Substitutions in a minibinder against [Ribosomal protein bS18]-alanine N-acetyltransferase

The target is bacterial [Ribosomal protein bS18]-alanine N-acetyltransferase: MSAQLQDPLLGLRPMQVEDLPQVIAIEEAAYPHPWTLGIFQDCLRVGYCCWVVNLDQQVIGYGVMSVVIDESHILNICIDPKWQGKGLAVKLIRRLLKIARQHGAETVYLEVRVGNKPAIGLYKKLGFVEIGERRDYYPDRNQSREDALMMSLEL

The starting design is a 64-residue minibinder: MYENMTVYQIAAKALELLKKDPNSEEARKLVEAAAKRYEKLYGDERYPYFFLRDAQKILKYRER

Computed backbone of the complex, before any changes:
């Protein structure tokens, strides 16, 4: 069942401040070290490309991307765990890549935990390639840290 | 004023100003302050350095 969710109530739209309670609920459920509300608020205020995946009035995913001069960085991609496995992350990332291209970005970068094999596979399928690693980049609860895999996509 | 702000809050403010005016002297000073604080926090990558990175890129670009 890799078919895309096809629902007239499914949409992709810019994130608004009013979405943040739902965004934070998803972020806190998905990550042991979630972004704070303040971080999301600042992303909106500085004009980062912040989008939500909505099903009717419900936010079920979101993405945050910066575009500065010729570079873009995907900073956070999250689909509510209840809605994962339905191709929503791919739809969201493709929208962000289109926006990055429209803003003149030449390269899109991201970092991902080396242990997140599903996400790495998804990014490779979208055309991202590995360009390096950052040792002990991601914190862990038990004093250990996990490496980040750096990936890029030429636009 | 910014002594009560976190490093990411200072950097986000700088970035906001630079997106409105790449030549903002206030933003340049905020980037300096954020960078100095980030160095004191060396090794703590939980802070969202991406505001600082992006602000610094704008400043370096305007110097060309």
């Amino acid at each position: 069942m890799s078919a895309q969710l096809q629902d007239p109530l499914l949409g992709l739209r810019p994130m608004q401040v009013e979405d943040l309670p739902q965004v934070i609920a998803i972020e806190e459920a998905a990550y042991p070290h979630p972004w704070t509300l303040g971080i999301f608020q600042d992303c909106l205020r500085v004009g980062y490309c912040c989008w939500v995946v909505n099903l009717d009035q419900q936010v079920i995913g979101y993405g945050v991307m910066s575009v500065v001069i010729d570079e873009s960085h995907i900073l956070n991609i999250c689909i509510d765990p209840k809605w994962q496995g339905k191709g929503l992350a791919v739809k969201l990332i493709r929208r962000l890549l289109k926006i990055a291209r429209q803003h003149g970005a030449e390269t899109v970068y991201l970092e991902v935990r080396v242990g997140n094999k599903p996400a790495i596979g998804l990014y490779k399928k979208l055309g991202f390639v590995e360009i390096g690693e950052r040792r002990d980049y991601y914190p862990d609860r038990n004093q250990s840290r996990e490496d980040a895999l750096m990936m890029s996509l030429e636009l | 004023m910014y002594e009560n702000m976190t490093v990411y809050q200072i950097a986000a403010k700088a970035l906001e100003l630079l997106k409105k005016d790449p030549n903002s002297e206030e933003a340049r000073k905020l980037v300096e302050a954020a960078a100095k604080r980030y160095e004191k926090l060396y090794g703590d990558e939980r802070y969202p350095y991406f505001f600082l990175r992006d602000a610094q890129k704008i400043l370096k670009y305007r110097e060309r």

Every structure and outcome here is a computed prediction, and none is a lab measurement.

Step 1. The E16→Y variant versus the starting design: the variant is predicted to bind tighter. In the binder's first helix, E16 lies against target R45 and forms a salt bridge with it. Tyrosine gives up the charge pair but keeps the packing. An aromatic face can sit well against arginine, and may be worth more here than a salt bridge competing with water. Y16 goes into the working design.

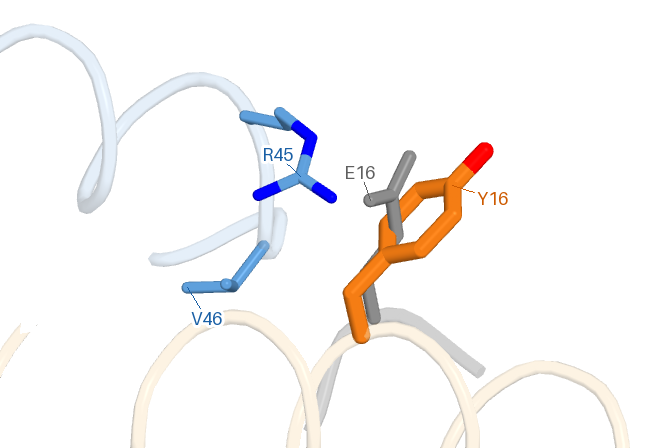
E16→Y beside target R45 and V46, with the old side chain in gray, the new one in orange and target residues in blue. Each close-up shows one of several predicted models, with close polar atoms joined by dashes; the discussion ignores those that don't recur across predictions.

Step 2. For binding to the target, P48→A is predicted to be detrimental. Binder P48 sits in the loop before the third helix and rests on target I39, while alanine finds no lasting contact. Binder Y47 takes up I39 instead, and binder R46 meets target Y137 and Y138. This suggests that the loop shifts without proline's rigid ring. P48 stays.

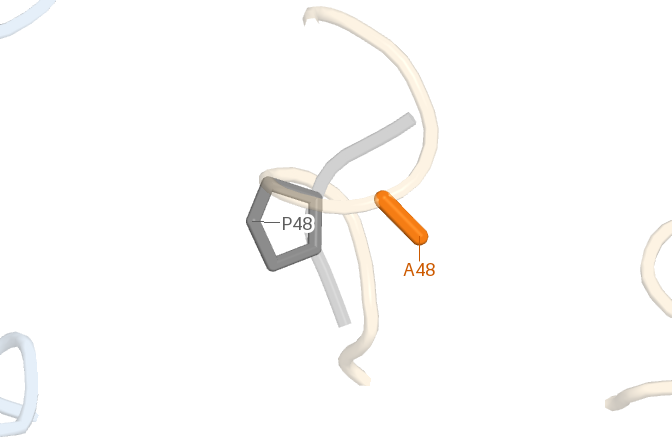
P48→A, with the old binder overlaid on the new pose and no target residue near enough to draw.

Step 3. As a variant of the working design, F50→M is predicted to be a weaker binder. F50, in the third helix, fits among target W35, C43, Y48 and L75. Methionine keeps three of these partners and has a backbone hydrogen bond to Y48, but it misses C43, and binder P48 comes off target I39. A flexible chain probably fills this hydrophobic site less well than a flat ring. F50 stays.

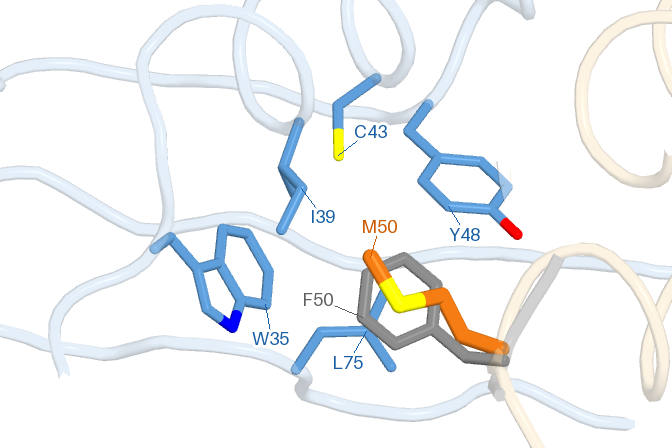
F50→M among target W35, I39, C43, Y48 and L75.

Step 4. The Y16→L plus F51→I variant versus the working design: they are predicted to bind about the same. L16 only grazes target R45 and V46. In the third helix, F51 covers target D42, C43, V46 and Y48, whereas isoleucine reaches just D42 and Y48. Binder P48 leaves target I39, but binder Y47 settles against target R134 and Y137, which may offset the thinner packing. Neither substitution is kept.

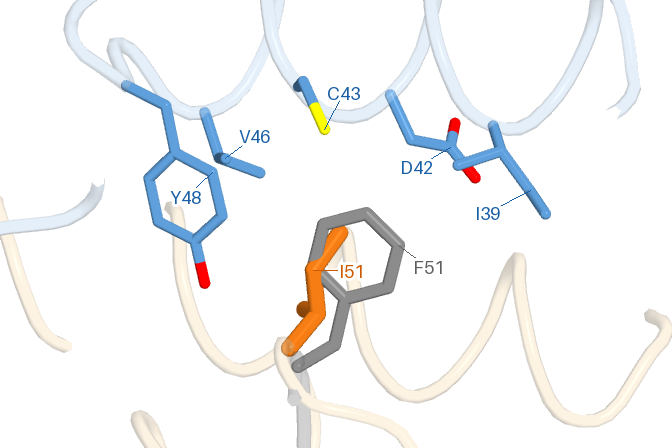
F51→I with target I39, D42, C43, V46 and Y48.

Step 5. For binding to the target, K19→H with F51→V is predicted to be strongly detrimental. In the first helix, histidine preserves the hydrogen bond that K19 makes to the backbone of target V46. V51, however, touches only target Y48. Binder Y16 and P48 also lose target R45 and I39, although binder Y47 gains Y137. Valine may simply be too small for the site, but the two substitutions are not tested apart. Both are dropped.

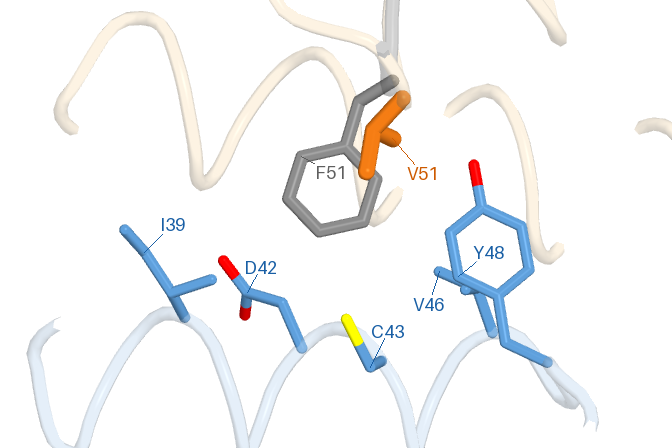
F51→V with target I39, D42, C43, V46 and Y48.

Step 6. As a variant of the working design, K19→R with Y61→H is predicted to be a stronger binder. Arginine keeps the hydrogen bond to the backbone of target V46 and adds one to that of V67, as its forked, donor-rich tip allows. Late in the third helix, H61 lies on target I69 just as tyrosine does. Elsewhere, binder D44 meets target P139, and binder Y49 gains hydrogen bonds to target E111 and Y137. The arginine bridge is a plausible contributor, though the credit belongs to the pair. Both are carried forward.

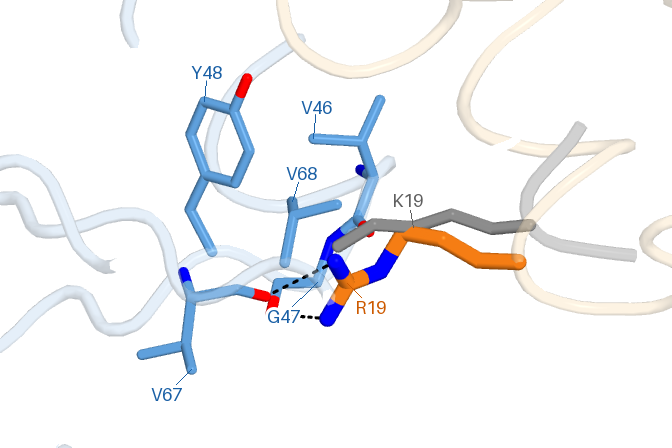
K19→R near target V46, G47, Y48, V67 and V68.

Step 7. The A12→V variant versus the working design: the variant is predicted to bind much more weakly. Both residues sit against target D42 from the first helix. With valine, binder Y8 also packs against and hydrogen-bonds to D42, but the more distant contacts of binder D44 with target P139 and binder Y49 with target E111 disappear. The extra bulk may nudge the binder's position in this design. A12 stays.

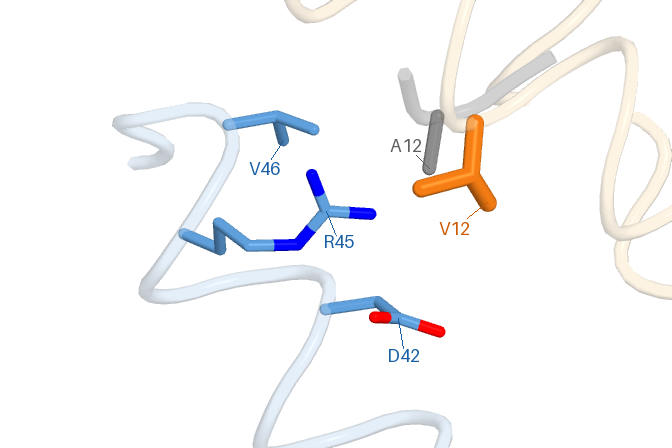
A12→V facing target D42, R45 and V46.

Step 8. For binding to the target, Y47→H with Y49→E is predicted to be strongly detrimental. In the working design, loop residue Y47 lies against target W35 and hydrogen-bonds to it, while histidine merely brushes target Y137. Y49, at the start of the third helix, bonds to target E111 and Y137 and packs on the latter, but glutamate holds on to nothing. Binder D44 also leaves target P139. With both tyrosines changed, this step cannot say which matters. Neither substitution is kept.

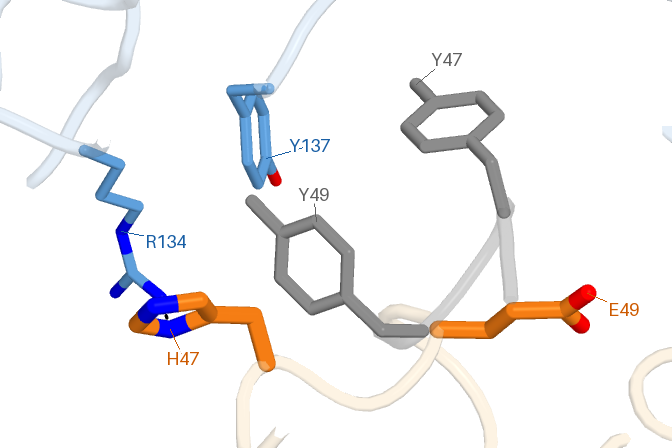
Y47→H and Y49→E near target R134 and Y137, with the old binder overlaid on the new pose.

Step 9. As a variant of the working design, S24→N with Y47→H is predicted to be a much weaker binder. Position 24 is in a loop and stays clear of the target with either residue. H47 has no stable partner, so the W35 contact is gone. Binder D44 loses target P139, and binder Y49 loses its bonds to target E111 and Y137. Suspicion falls on position 47, though N24 could act indirectly. Both are dropped.

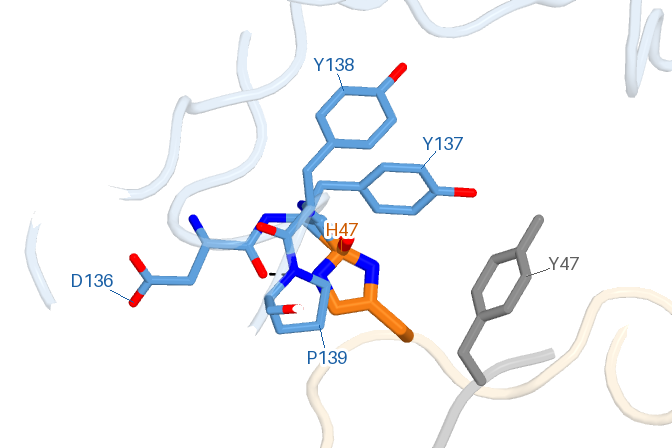
Y47→H near target D136, Y137, Y138 and P139, with the old binder overlaid on the new pose.

Step 10. The I10→L plus A12→V variant versus the working design: the variant is predicted to bind much more weakly. Position 10, in the first helix, has no regular target contact before or after. V12 repeats the pattern of step 7: binder Y8 gains target D42, while binder D44 loses P139 and binder Y49 loses E111. The hydrogen bond from binder Y47 to target W35 goes too. Valine alone gives a similar drop, so it is the likely cause. The working design is unchanged.

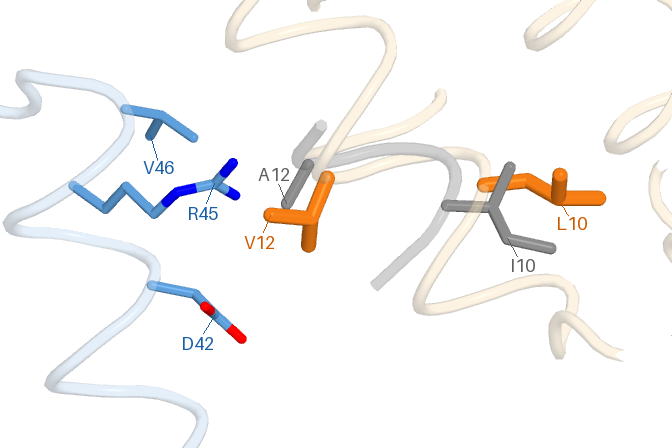
A12→V and I10→L, with target D42, R45 and V46.

Step 11. For binding to the target, Y47→H on its own is predicted to be detrimental. Histidine trades target W35 for packing and a hydrogen bond with target R134. Binder D44 again loses P139, and Y49 its bonds to E111 and Y137. The isolated substitution suggests that tyrosine's longer reach to W35 helps hold this loop and its neighbors in place. Y47 stays.

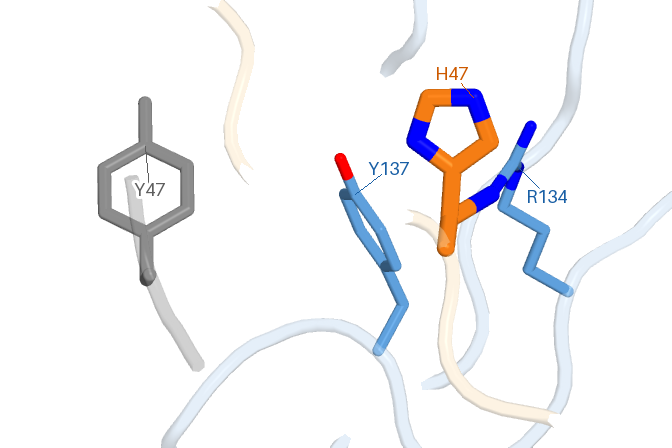
Y47→H beside target R134 and Y137, with the old binder overlaid on the new pose.

Step 12. As a variant of the working design, Y16→Q with I58→W is predicted to be a much weaker binder. Glutamine still lies against target R45, though without an aromatic face. In the third helix, I58 touches target V68, and tryptophan extends to I69 as well. Meanwhile, binder R19 loses its bond to the backbone of target V67. The big indole may crowd that region, but Q16 could share the blame. Neither is kept.

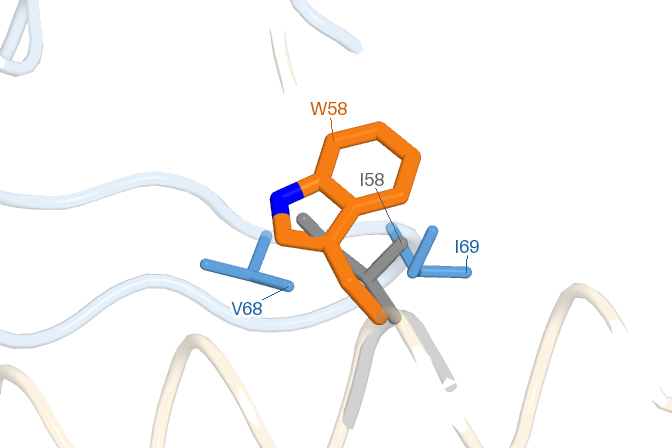
I58→W against target V68 and I69.

Step 13. The V7→A plus Y49→E variant versus the working design: the variant is predicted to bind tighter. Position 7, in the first helix, makes no lasting target contact either way. E49 gives up the bonds to target E111 and Y137 and the packing on Y137, with nothing in their place. The contacts do not explain the gain. Evidently Y49 is dispensable here, which also cautions against blaming earlier setbacks on its lost bonds. A7 and E49 join the working design.

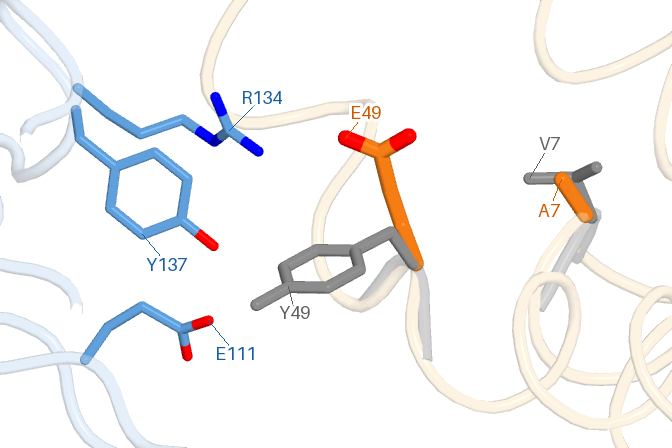
Y49→E and V7→A, with target E111, R134 and Y137.

Step 14. For binding to the target, A12→V with R46→P is predicted to be detrimental. V12 still rests on target D42, and loop position 46 has no consistent partner as arginine or proline. Binder Y8 gains a hydrogen bond to D42 but leaves target I39, and binder R19 adds a bond to the backbone of target G47. Binder D44 loses both P139 and the salt bridge it has with target R145 in the working design. Either substitution could be unsettling that loop, and both are dropped.

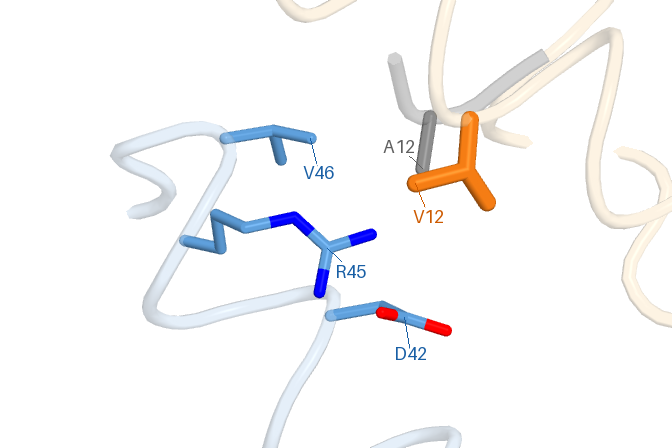
A12→V near target D42, R45 and V46.

Step 15. As a variant of the working design, I10→L with Y47→H is predicted to be a weaker binder. L10 again stays off the target. H47 loses target W35 and finds no replacement, and binder D44 lets go of target P139 and R145. Since Y49 is already gone, this supports a role for Y47 beyond positioning that neighbor. Neither substitution is kept.

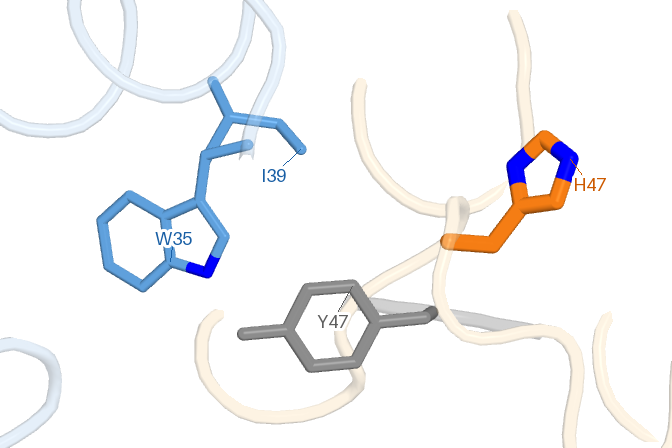
Y47→H near target W35 and I39.

Step 16. The A12→V plus R62→V variant versus the working design: they are predicted to bind about the same. Position 62, near the end of the third helix, has no regular target contact with either residue. V12 sits on target D42, and binder Y8 again gains packing and a hydrogen bond there, but this time no contacts are lost elsewhere. The cost of valine thus seems to depend on context, with A7, E49 or V62 possibly offsetting it. The working design stands.

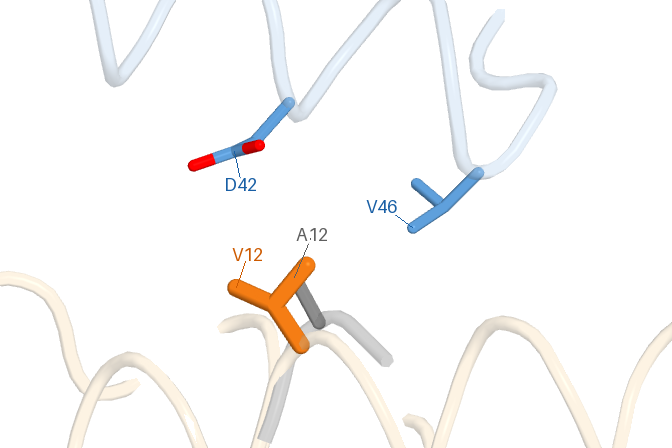
A12→V beside target D42 and V46.

The best design is the one from step 13, carrying V7→A, E16→Y, K19→R, Y49→E and Y61→H. It is predicted to bind far better than the start, with a confidently modelled interface: MYENMTAYQIAAKALYLLRKDPNSEEARKLVEAAAKRYEKLYGDERYPEFFLRDAQKILKHRER

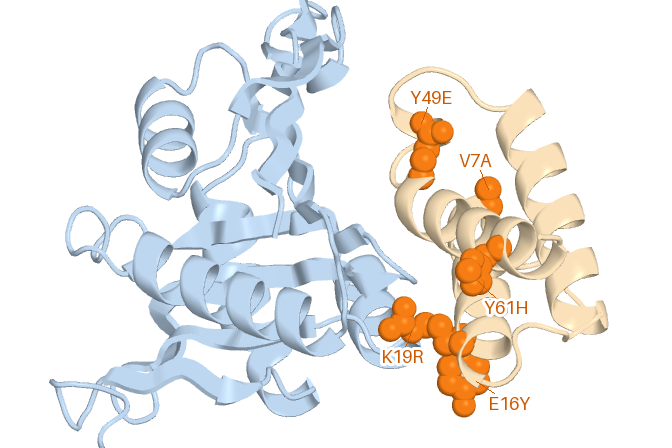
The whole final complex, with the target in pale blue, the binder in pale orange and side chains that differ from the start as orange spheres.

For this target, the predictions favor an aromatic core, with binder F50 among target W35, C43, Y48 and L75, and binder F51 over D42, C43, V46 and Y48. Methionine at 50 fares worse. At 51, isoleucine is tolerated and valine fares badly, each in a paired change.

Along the binder's first helix, they favor tyrosine at 16 against target R45, arginine at 19 (introduced with H61) reaching the V46 and V67 backbones, and a small alanine at 12 opposite D42. Valine at 12 is neutral at best. In the binder's loop, keep Y47 on target W35 and P48 on I39. Every variant with H47 is predicted to bind more weakly, and each also pulls binder D44 off target P139.

Further along the third helix, the favored design puts I58 and H61 on target V68 and I69. Tryptophan at 58 is suspect, though never tested alone. Several untested residues complete the interface: binder Y8 on target I39, L15 on V46 and Y48, R53 on H73, D54 hydrogen-bonding to Y48 and S66, and K57 pairing with D70 and E71. Avoid judging a substitution by added contacts alone, since the predictions favor a design that gives up those of Y49 entirely.